A phenylalanine in a loop of thioredoxin, surrounded by acidic side chains and lying beside a short helix, marked the site addressed by a 116-residue nanobody. All structures and outcomes were computed rather than measured, with each change judged by how a predictive model rated the interface.

Thioredoxin target: MPSPIQVTDFSFEKEVVNSEKLVLVDFWAPWCGPCRMISPVIDELAQEYVEQVKIVKINTDENPSISAEYGIRSIPTLMLFKDGKRVDTVIGAVPKSTLTNALKKYL

Starting nanobody: QVQLVESGGGLVQPGGRLRLSCAASGFTSPILVAQWYRQSPGTERELVAAISIERGTADYGDSVKGRFTISRDNAKTTVYLEMNSLKPEDTATYYCSAIDEEGKYWGRGTQVTVSS

Folding the sequences together gives this model.
């Protein structure tokens, strides 16, 4: 039942920067095939880590400000935020184990 | 030196209109995104509107959607905020911001006051 939270340029600070939990941010766009391929993995992580990690998605086509601010050059890009700071970045459609290993580093 | 200079603020009655301008100079890399923020005394600065300079795609905060329009000129050196149907709640200092590959830059702000 838990699913990733959709965020915008206008909600990013509240949902990501001000979060007390570790946050995984999925930068994606509807035209991005690899983004669609990892979407089920992101959904699985949202369920598996529901109490430990906040998982959010931001559509880069509709939200240009945050993408520019964090220097997103390609999608999918997955960023980890802890205590309001970016602590890690994973670029591309990677296996689930790559993402779970990244999450475990900061839990 | 990078500079962002806002102009066009002033005193206007409710229901009125203003057009803000933000002149950008000194950038050595292309501007990627331009933004308008506003801040009233006692509040946090809030994002009002943003535009992708290359694509022309714009987004807006809920409180201004349908009333404000962000745009840029053909040379991509001036950014505008057209404000229609102004309300007393729109009273604030309005700041222009721009992002390039090197960082985020701010103007000094221009005052907009909506009062009868």
């Amino acid at each position: 039942m838990p699913s990733p939270i959709q965020v915008t340029d206008f909600s990013f600070e509240k949902e990501v920067v001000n979060s007390e939990k570790l946050v995984l941010v999925d930068f994606w766009a509807p035209w991005c095939g690899p983004c669609r391929m990892i979407s089920p993995v992101i959904d699985e992580l949202a369920q598996e880590y529901v109490e430990q990690v906040k998982i959010v998605k931001i559509n880069t086509d509709e939200n240009p400000s945050i993408s520019a601010e964090y220097g997103i050059r390609s999608i999918p890009t997955l960023m980890l935020f802890k205590d309001g700071k970016r602590v890690d970045t994973v670029i591309g459609a990677v296996p689930k184990s790559t993402l779970t290993n990244a999450l475990k580093k900061y839990l | 030196q990078v500079q962002l200079v806002e102009s066009g603020g002033g005193l206007v009655q409710p229901g009125g209109r203003l057009r803000l301008s933000c002149a950008a100079s000194g950038f050595t890399s292309p501007i990627l995104v331009a933004q308008w923020y506003r801040q009233s005394p006692g509040t946090e600065r809030e994002l009002v509107a943003a535009i992708s300079i290359e694509r022309g795609t714009a987004d807006y905060g809920d409180s201004v959607k349908g009333r404000f329009t962000i745009s840029r000129d053909n040379a991509k050196t001036t950014v505008y905020l057209e404000m229609n149907s102004l309300k007393p709640e729109d009273t604030a200092t309005y700041y222009c911001s721009a992002i390039d590959e090197e960082g985020k830059y701010w103007g000094r702000g221009t005052q907009v006051t909506v009062s009868s």

Numbering ran sequentially along each chain, without an antibody scheme. Initially, binder Leu47 and Asp59 lay against that phenylalanine, target Phe10, while binder Val33, Gln35, Ile99 and Lys104 met the target helix between Pro64 and Glu69. Each mutant was compared with its parent sequence, the best design up to that point.

## Mutant 1: R55Q

Binder Arg55, in CDR2, formed a salt bridge with target Asp61. With glutamine in its place, the mutant came out behind in the prediction. No reliable pose emerged, though the loss of a charge suited to this acidic surface was a plausible cause.

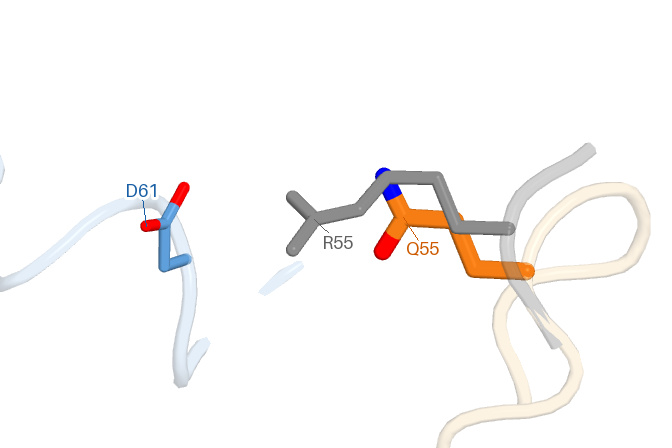
R55Q near target Asp61, with the old side chain gray, the new one orange and the target blue. In every panel, a dashed line is a polar contact in that particular model; the text goes by what most predictions agree on, which may be fewer bonds.

## Mutant 2: I99K

Lysine replaced Ile99 of CDR3, which rested on target Ala68 and Glu69. The prediction put this mutant behind. Its placement was uncertain, so contacts could not explain why a positive charge near a glutamate failed to help.

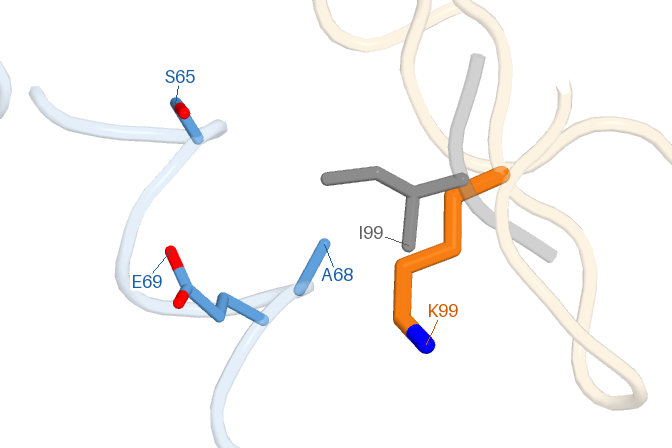
I99K beside target Ser65, Ala68 and Glu69.

## Mutant 3: D59G

Asp59 in CDR2 lay against target Phe10, close to the like charge of target Asp9. The glycine mutant came out ahead and became the parent sequence. Gly59 only grazed Phe10; binder Arg55 gained a hydrogen bond to the backbone of target Asp61, and binder Val33 left target Ala68. Relief of repulsion or crowding may have accounted for the gain.

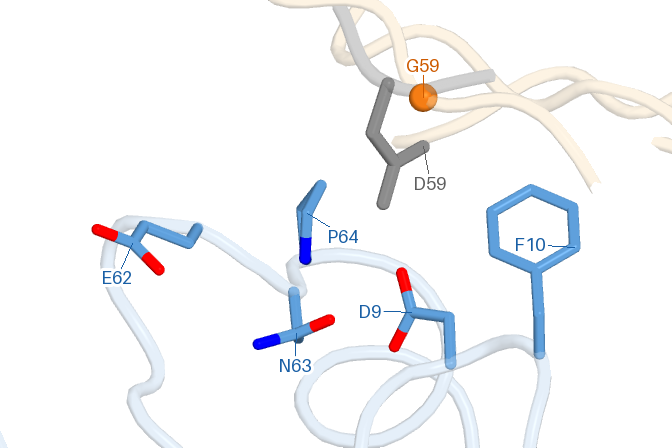
D59G among target Asp9, Phe10 and Glu62 to Pro64.

## Mutant 4: E54D/G59D/E102D

Aspartate returned in place of binder Gly59, at the edge of target Phe10, and also replaced binder Glu54 and Glu102, neither in steady contact. This combination fell far behind. Asp59 again approached target Asp9, and binder Arg55 lost its bond to the target backbone. Renewed repulsion probably contributed, although the three changes were not separated.

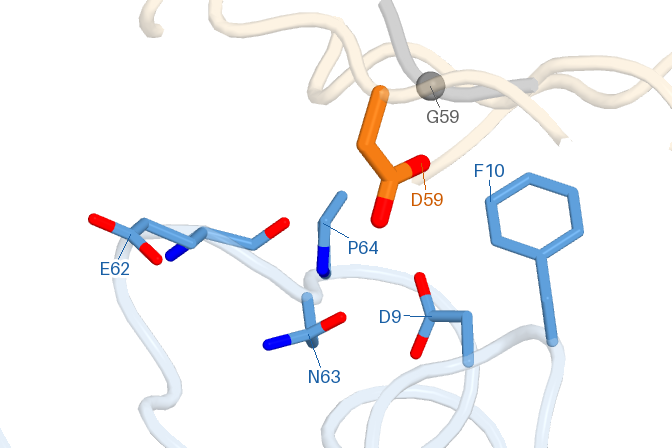
G59D among target Asp9, Phe10 and Glu62 to Pro64.

## Mutant 5: I99S

Binder Ile99, lying on target Ala68 and Glu69, was reduced to a small, polar serine. The mutant came out far behind in the prediction and had no dependable pose. In this parent sequence, the isoleucine's packing may have been needed to seat the nanobody.

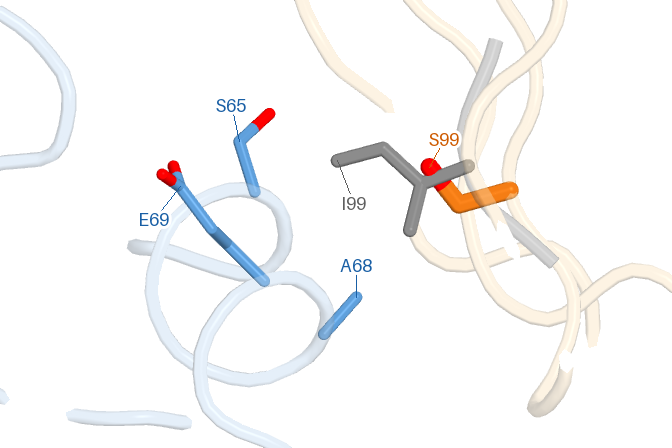
I99S beside target Ser65, Ala68 and Glu69.

## Mutant 6: A50Y/S52T/I99S

The same replacement of Ile99 was joined by two CDR2 changes, at Ala50, which scarcely reached target Phe10 and Ser65, and at Ser52, which touched target Pro64. Together they came out far ahead, and all three were carried forward.

Tyr50 spanned target Asp9, Phe10, Pro64 and Ser65, while Thr52 stayed on Pro64 and Ser99 on target Glu69. Binder Val33 shifted from Pro64 to target Ala68 and Glu69, binder Gln35 gained a hydrogen bond to Glu69, and binder Arg55 lost its backbone bond. The aromatic ring probably filled a gap between loop and helix, letting the interface accommodate a serine that had been costly alone, but this mutant isolated no single change.

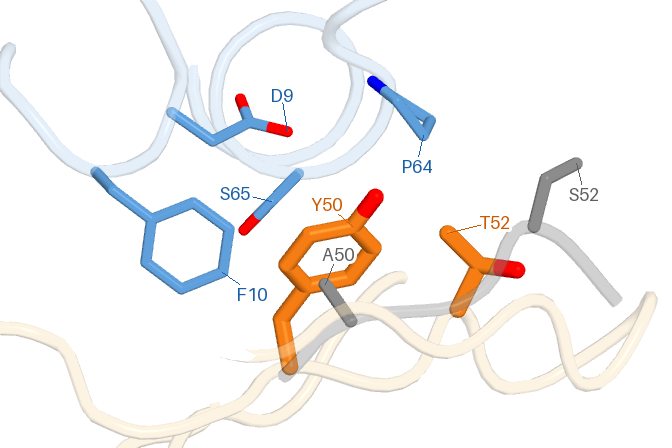
A50Y/S52T against target Asp9, Phe10, Pro64 and Ser65.

## Mutant 7: L32R/Y50V

Leu32 of CDR1, which brushed target Ala68, became arginine, and binder Tyr50, bridging loop and helix, became valine. The pair finished far behind. Arg32 met target Ala68 and Glu69 and hydrogen-bonded to the latter's backbone, but Val50 reached only target Phe10 and Ser65. Binder Gln35, Leu47 and Lys104 each lost a contact, suggesting that the ring had also supported its neighbors.

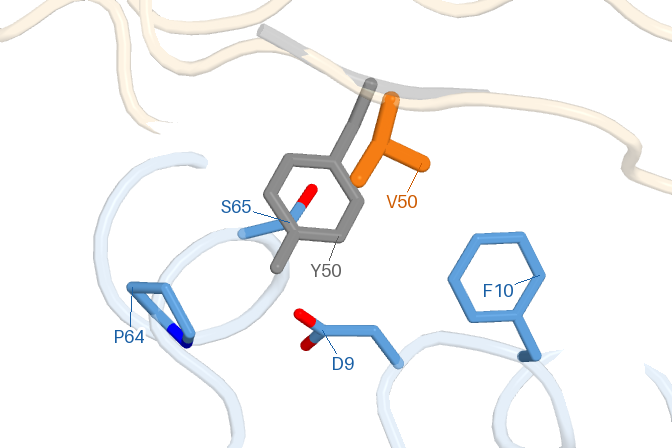
Y50V facing target Asp9, Phe10, Pro64 and Ser65.

## Mutant 8: L32I

Binder Leu32, in marginal contact with target Ala68, was exchanged for its isomer isoleucine. The prediction came out about level, and the parent sequence was kept. Ile32 sat more fully on Ala68, but that extra nonpolar contact apparently mattered little.

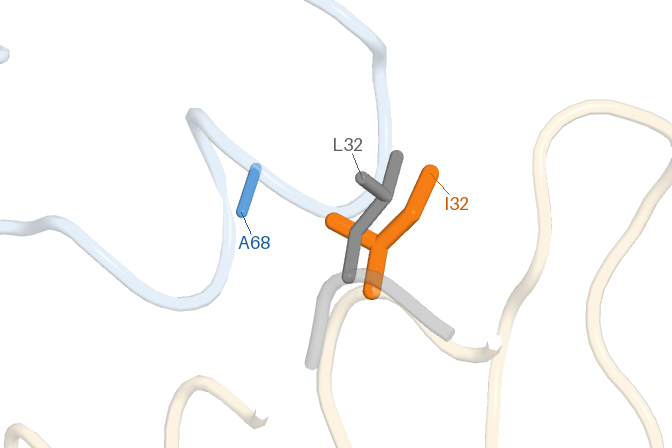
L32I next to target Ala68.

## Mutant 9: Y50L/G59N

Leucine replaced the bridging binder Tyr50, and asparagine replaced binder Gly59 beside target Phe10. This mutant came out far behind. Asn59 leaned on Phe10, while Leu50 retained target Asp9 and Phe10 but lost the helix. Binder Val33 slid back to target Pro64, and binder Gln35 lost its bond to target Glu69. A new hydrogen bond from binder Glu44 to target Asn18 seemingly did not compensate.

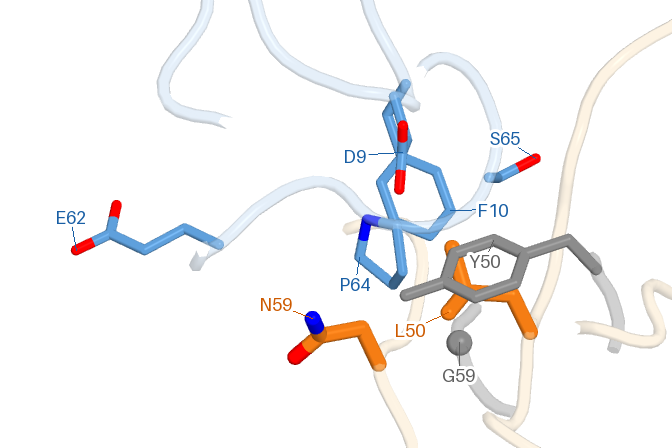
Y50L/G59N near target Asp9, Phe10, Glu62, Pro64 and Ser65.

## Mutant 10: Q35F/Y50K

Gln35 of CDR1, hydrogen-bonded to target Ser65 and Glu69, became phenylalanine, while binder Tyr50, on target Phe10 and Pro64, became lysine. In the prediction the mutant trailed far behind, with no trustworthy pose. Phenylalanine could not supply those hydrogen bonds and lysine lacked a flat packing face, so either might have been responsible.

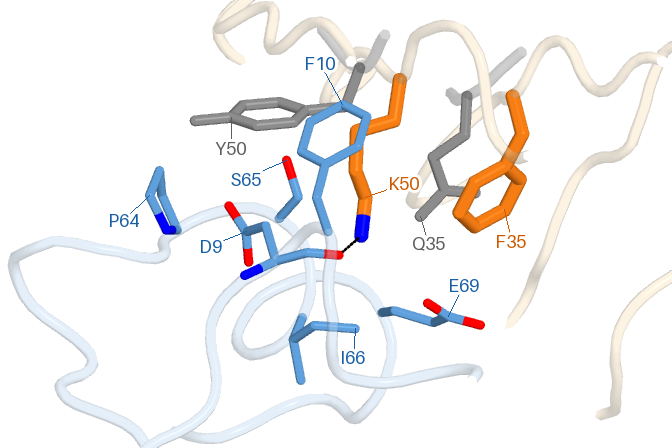
Q35F/Y50K with target Asp9, Phe10, Pro64, Ser65, Ile66 and Glu69.

## Mutant 11: Y50L/S99Y

Binder Tyr50, between loop and helix, became leucine, and binder Ser99, on target Glu69, became tyrosine. The result lay far behind the parent sequence, and the nanobody could not be placed reliably. A ring in CDR3 appeared to be no substitute for one in CDR2.

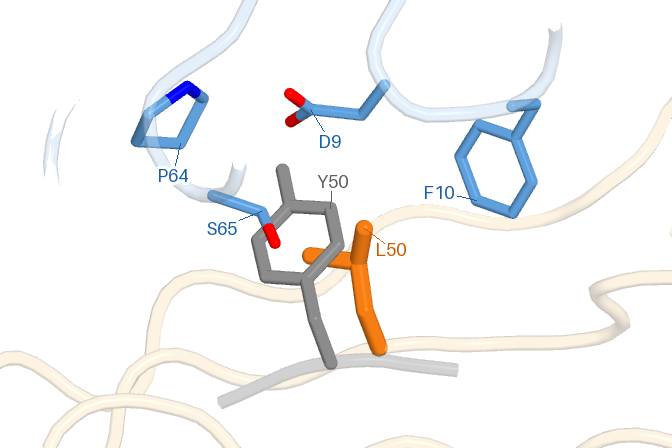
Y50L facing target Asp9, Phe10, Pro64 and Ser65.

## Mutant 12: Y50N

Binder Tyr50, touching target Asp9, Phe10, Pro64 and Ser65, was changed alone to asparagine. The prediction left it far behind. Asn50 kept Phe10 and Ser65, even hydrogen-bonding to the serine, but the neighboring binder residues Gln35, Leu47 and Lys104 lost the same contacts as in L32R/Y50V. This isolated the tyrosine's importance and suggested that its breadth was worth more than an added polar bond.

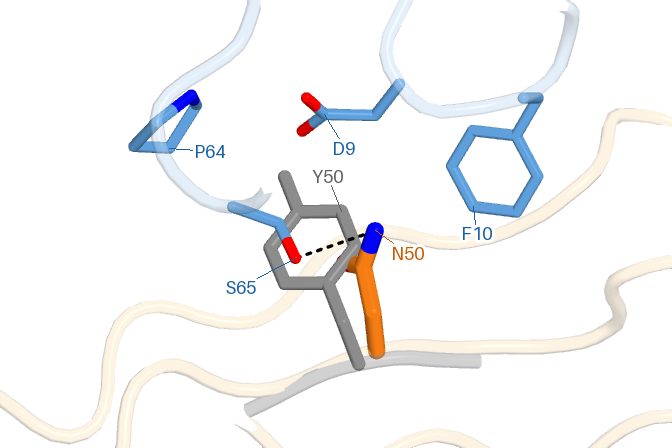
Y50N facing target Asp9, Phe10, Pro64 and Ser65.

## Mutant 13: Y50L/T52S

Binder Tyr50 and Thr52, which shared target Pro64, became leucine and serine. This mutant came out far behind, without a credible pose. That agreed with the other tyrosine replacements, leaving the value of the threonine's methyl group unresolved.

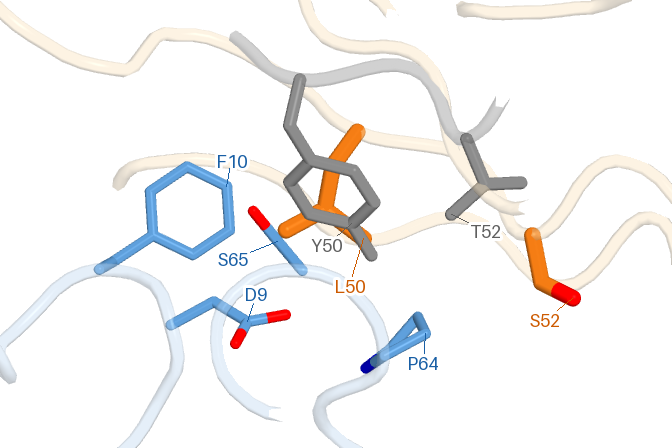
Y50L/T52S near target Asp9, Phe10, Pro64 and Ser65.

## Mutant 14: G59S

Serine added a small side chain at binder Gly59, which had only skimmed target Phe10. The mutant ended far behind in the prediction. Ser59 pressed on Phe10 and binder Tyr50 gained a hydrogen bond to target Asp9, yet binder Val33, Gln35 and Ser99 all lost contacts with target Glu69. Since serine was uncharged, the preference for glycine probably reflected space or backbone flexibility, beyond any avoidance of repulsion.

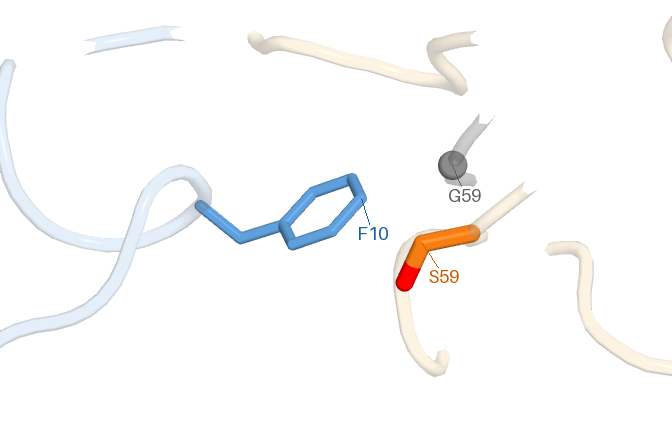
G59S next to target Phe10.

## Mutant 15: L32R/E102R

Arginines replaced binder Leu32, lightly touching target Ala68, and Glu102 of CDR3, which had no steady partner. The mutant came out ahead and became the parent sequence. Arg32 lay along Ala68 and hydrogen-bonded to the backbone of target Glu69, this time with binder Tyr50 intact. Arg102 made no lasting contact, but the charge reversal may have suited the acidic site, so the credit could not be divided.

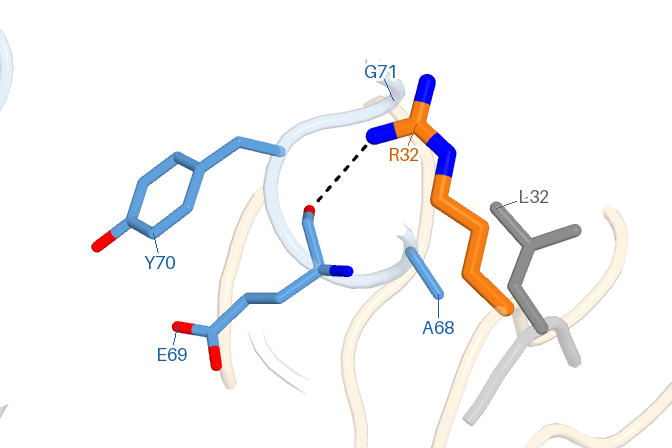
L32R beside target Ala68, Glu69, Tyr70 and Gly71.

## Mutant 16: V33H/T57Y

Val33 of CDR1, nestled against target Ser65, Ala68 and Glu69, became histidine, and Thr57 of CDR2, just reaching target Pro64, became tyrosine. The prediction placed the pair far behind. Either ring might have crowded the helix, though no reliable pose was available to show it.

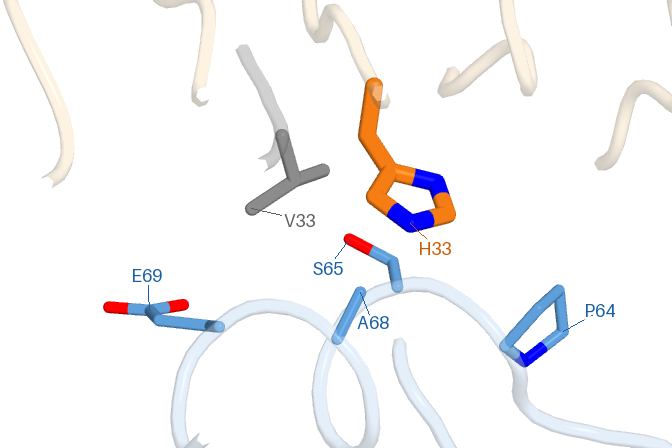
V33H near target Pro64, Ser65, Ala68 and Glu69.

## Mutant 17: V33A

Binder Val33, on the same three helix residues, was trimmed to alanine. This mutant came out behind. Ala33 hardly reached them, and binder Gln35 lost its bond to target Glu69. Binder Arg32, Thr52 and Thr57 gained contacts, but these apparently did not replace the valine's close fit.

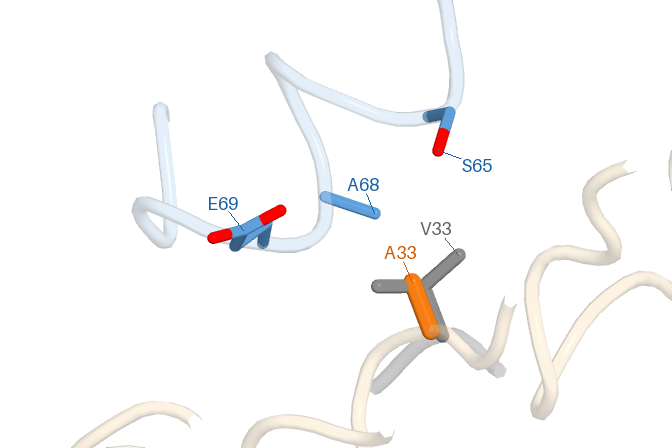
V33A beside target Ser65, Ala68 and Glu69.

## Mutant 18: S29F/S99I/R102D

Binder Ser99, on target Glu69, reverted to isoleucine, while binder Ser29 and Arg102, both without steady contacts, became phenylalanine and aspartate. The combination came out far behind. Ile99 regained target Ala68, but binder Arg32 lost both its contacts and binder Val33 lost Glu69; positions 29 and 102 remained unengaged. Isoleucine may have displaced the arginine, although the other changes could also have contributed.

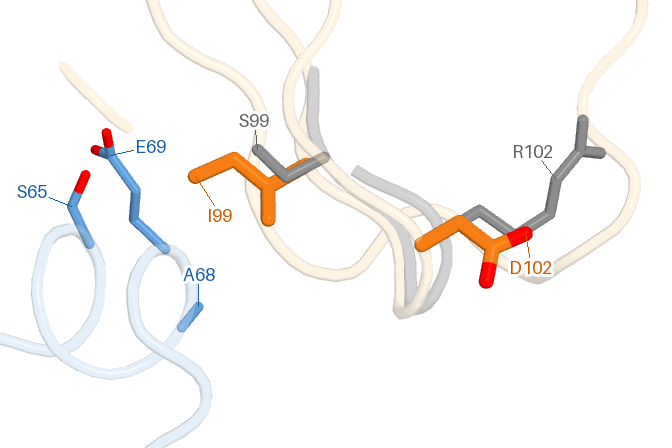
S99I/R102D near target Ser65, Ala68 and Glu69, with the old binder laid onto the new pose.

## The resulting interface

Mutant 15 was the best overall. Carrying L32R/A50Y/S52T/D59G/I99S/E102R, it came out far ahead of the starting nanobody, with a confidently predicted interface.

Final nanobody: QVQLVESGGGLVQPGGRLRLSCAASGFTSPIRVAQWYRQSPGTERELVAYITIERGTAGYGDSVKGRFTISRDNAKTTVYLEMNSLKPEDTATYYCSASDERGKYWGRGTQVTVSS

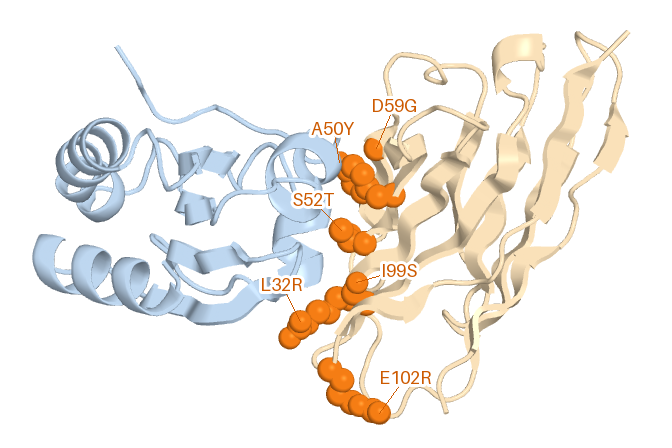
The final complex, with thioredoxin pale blue, the nanobody pale orange and side chains differing from the start as orange spheres.

The predictions favored a binder that joined the target's Phe10 loop to the neighboring helix. Tyrosine at binder position 50 covered both, with Leu47 alongside on the loop and glycine at 59 apparently leaving room. Along the helix, they favored a compact hydrophobic valine at binder position 33, accompanied by Thr52 on target Pro64 and by Gln35 bonding to target Ser65 and Glu69. Basic binder residues lined the site: Arg32 reached the backbone of Glu69, Lys104 paired with its carboxylate, and framework Arg45 paired with target Glu13.

The predictions disfavored every mutant that replaced binder Tyr50 or Val33 or put a side chain back at position 59, as well as the early removal of Arg55's charge. Binder position 99 depended on its surroundings: serine was disfavored on its own, and favored only as part of the combination with Tyr50 and Thr52.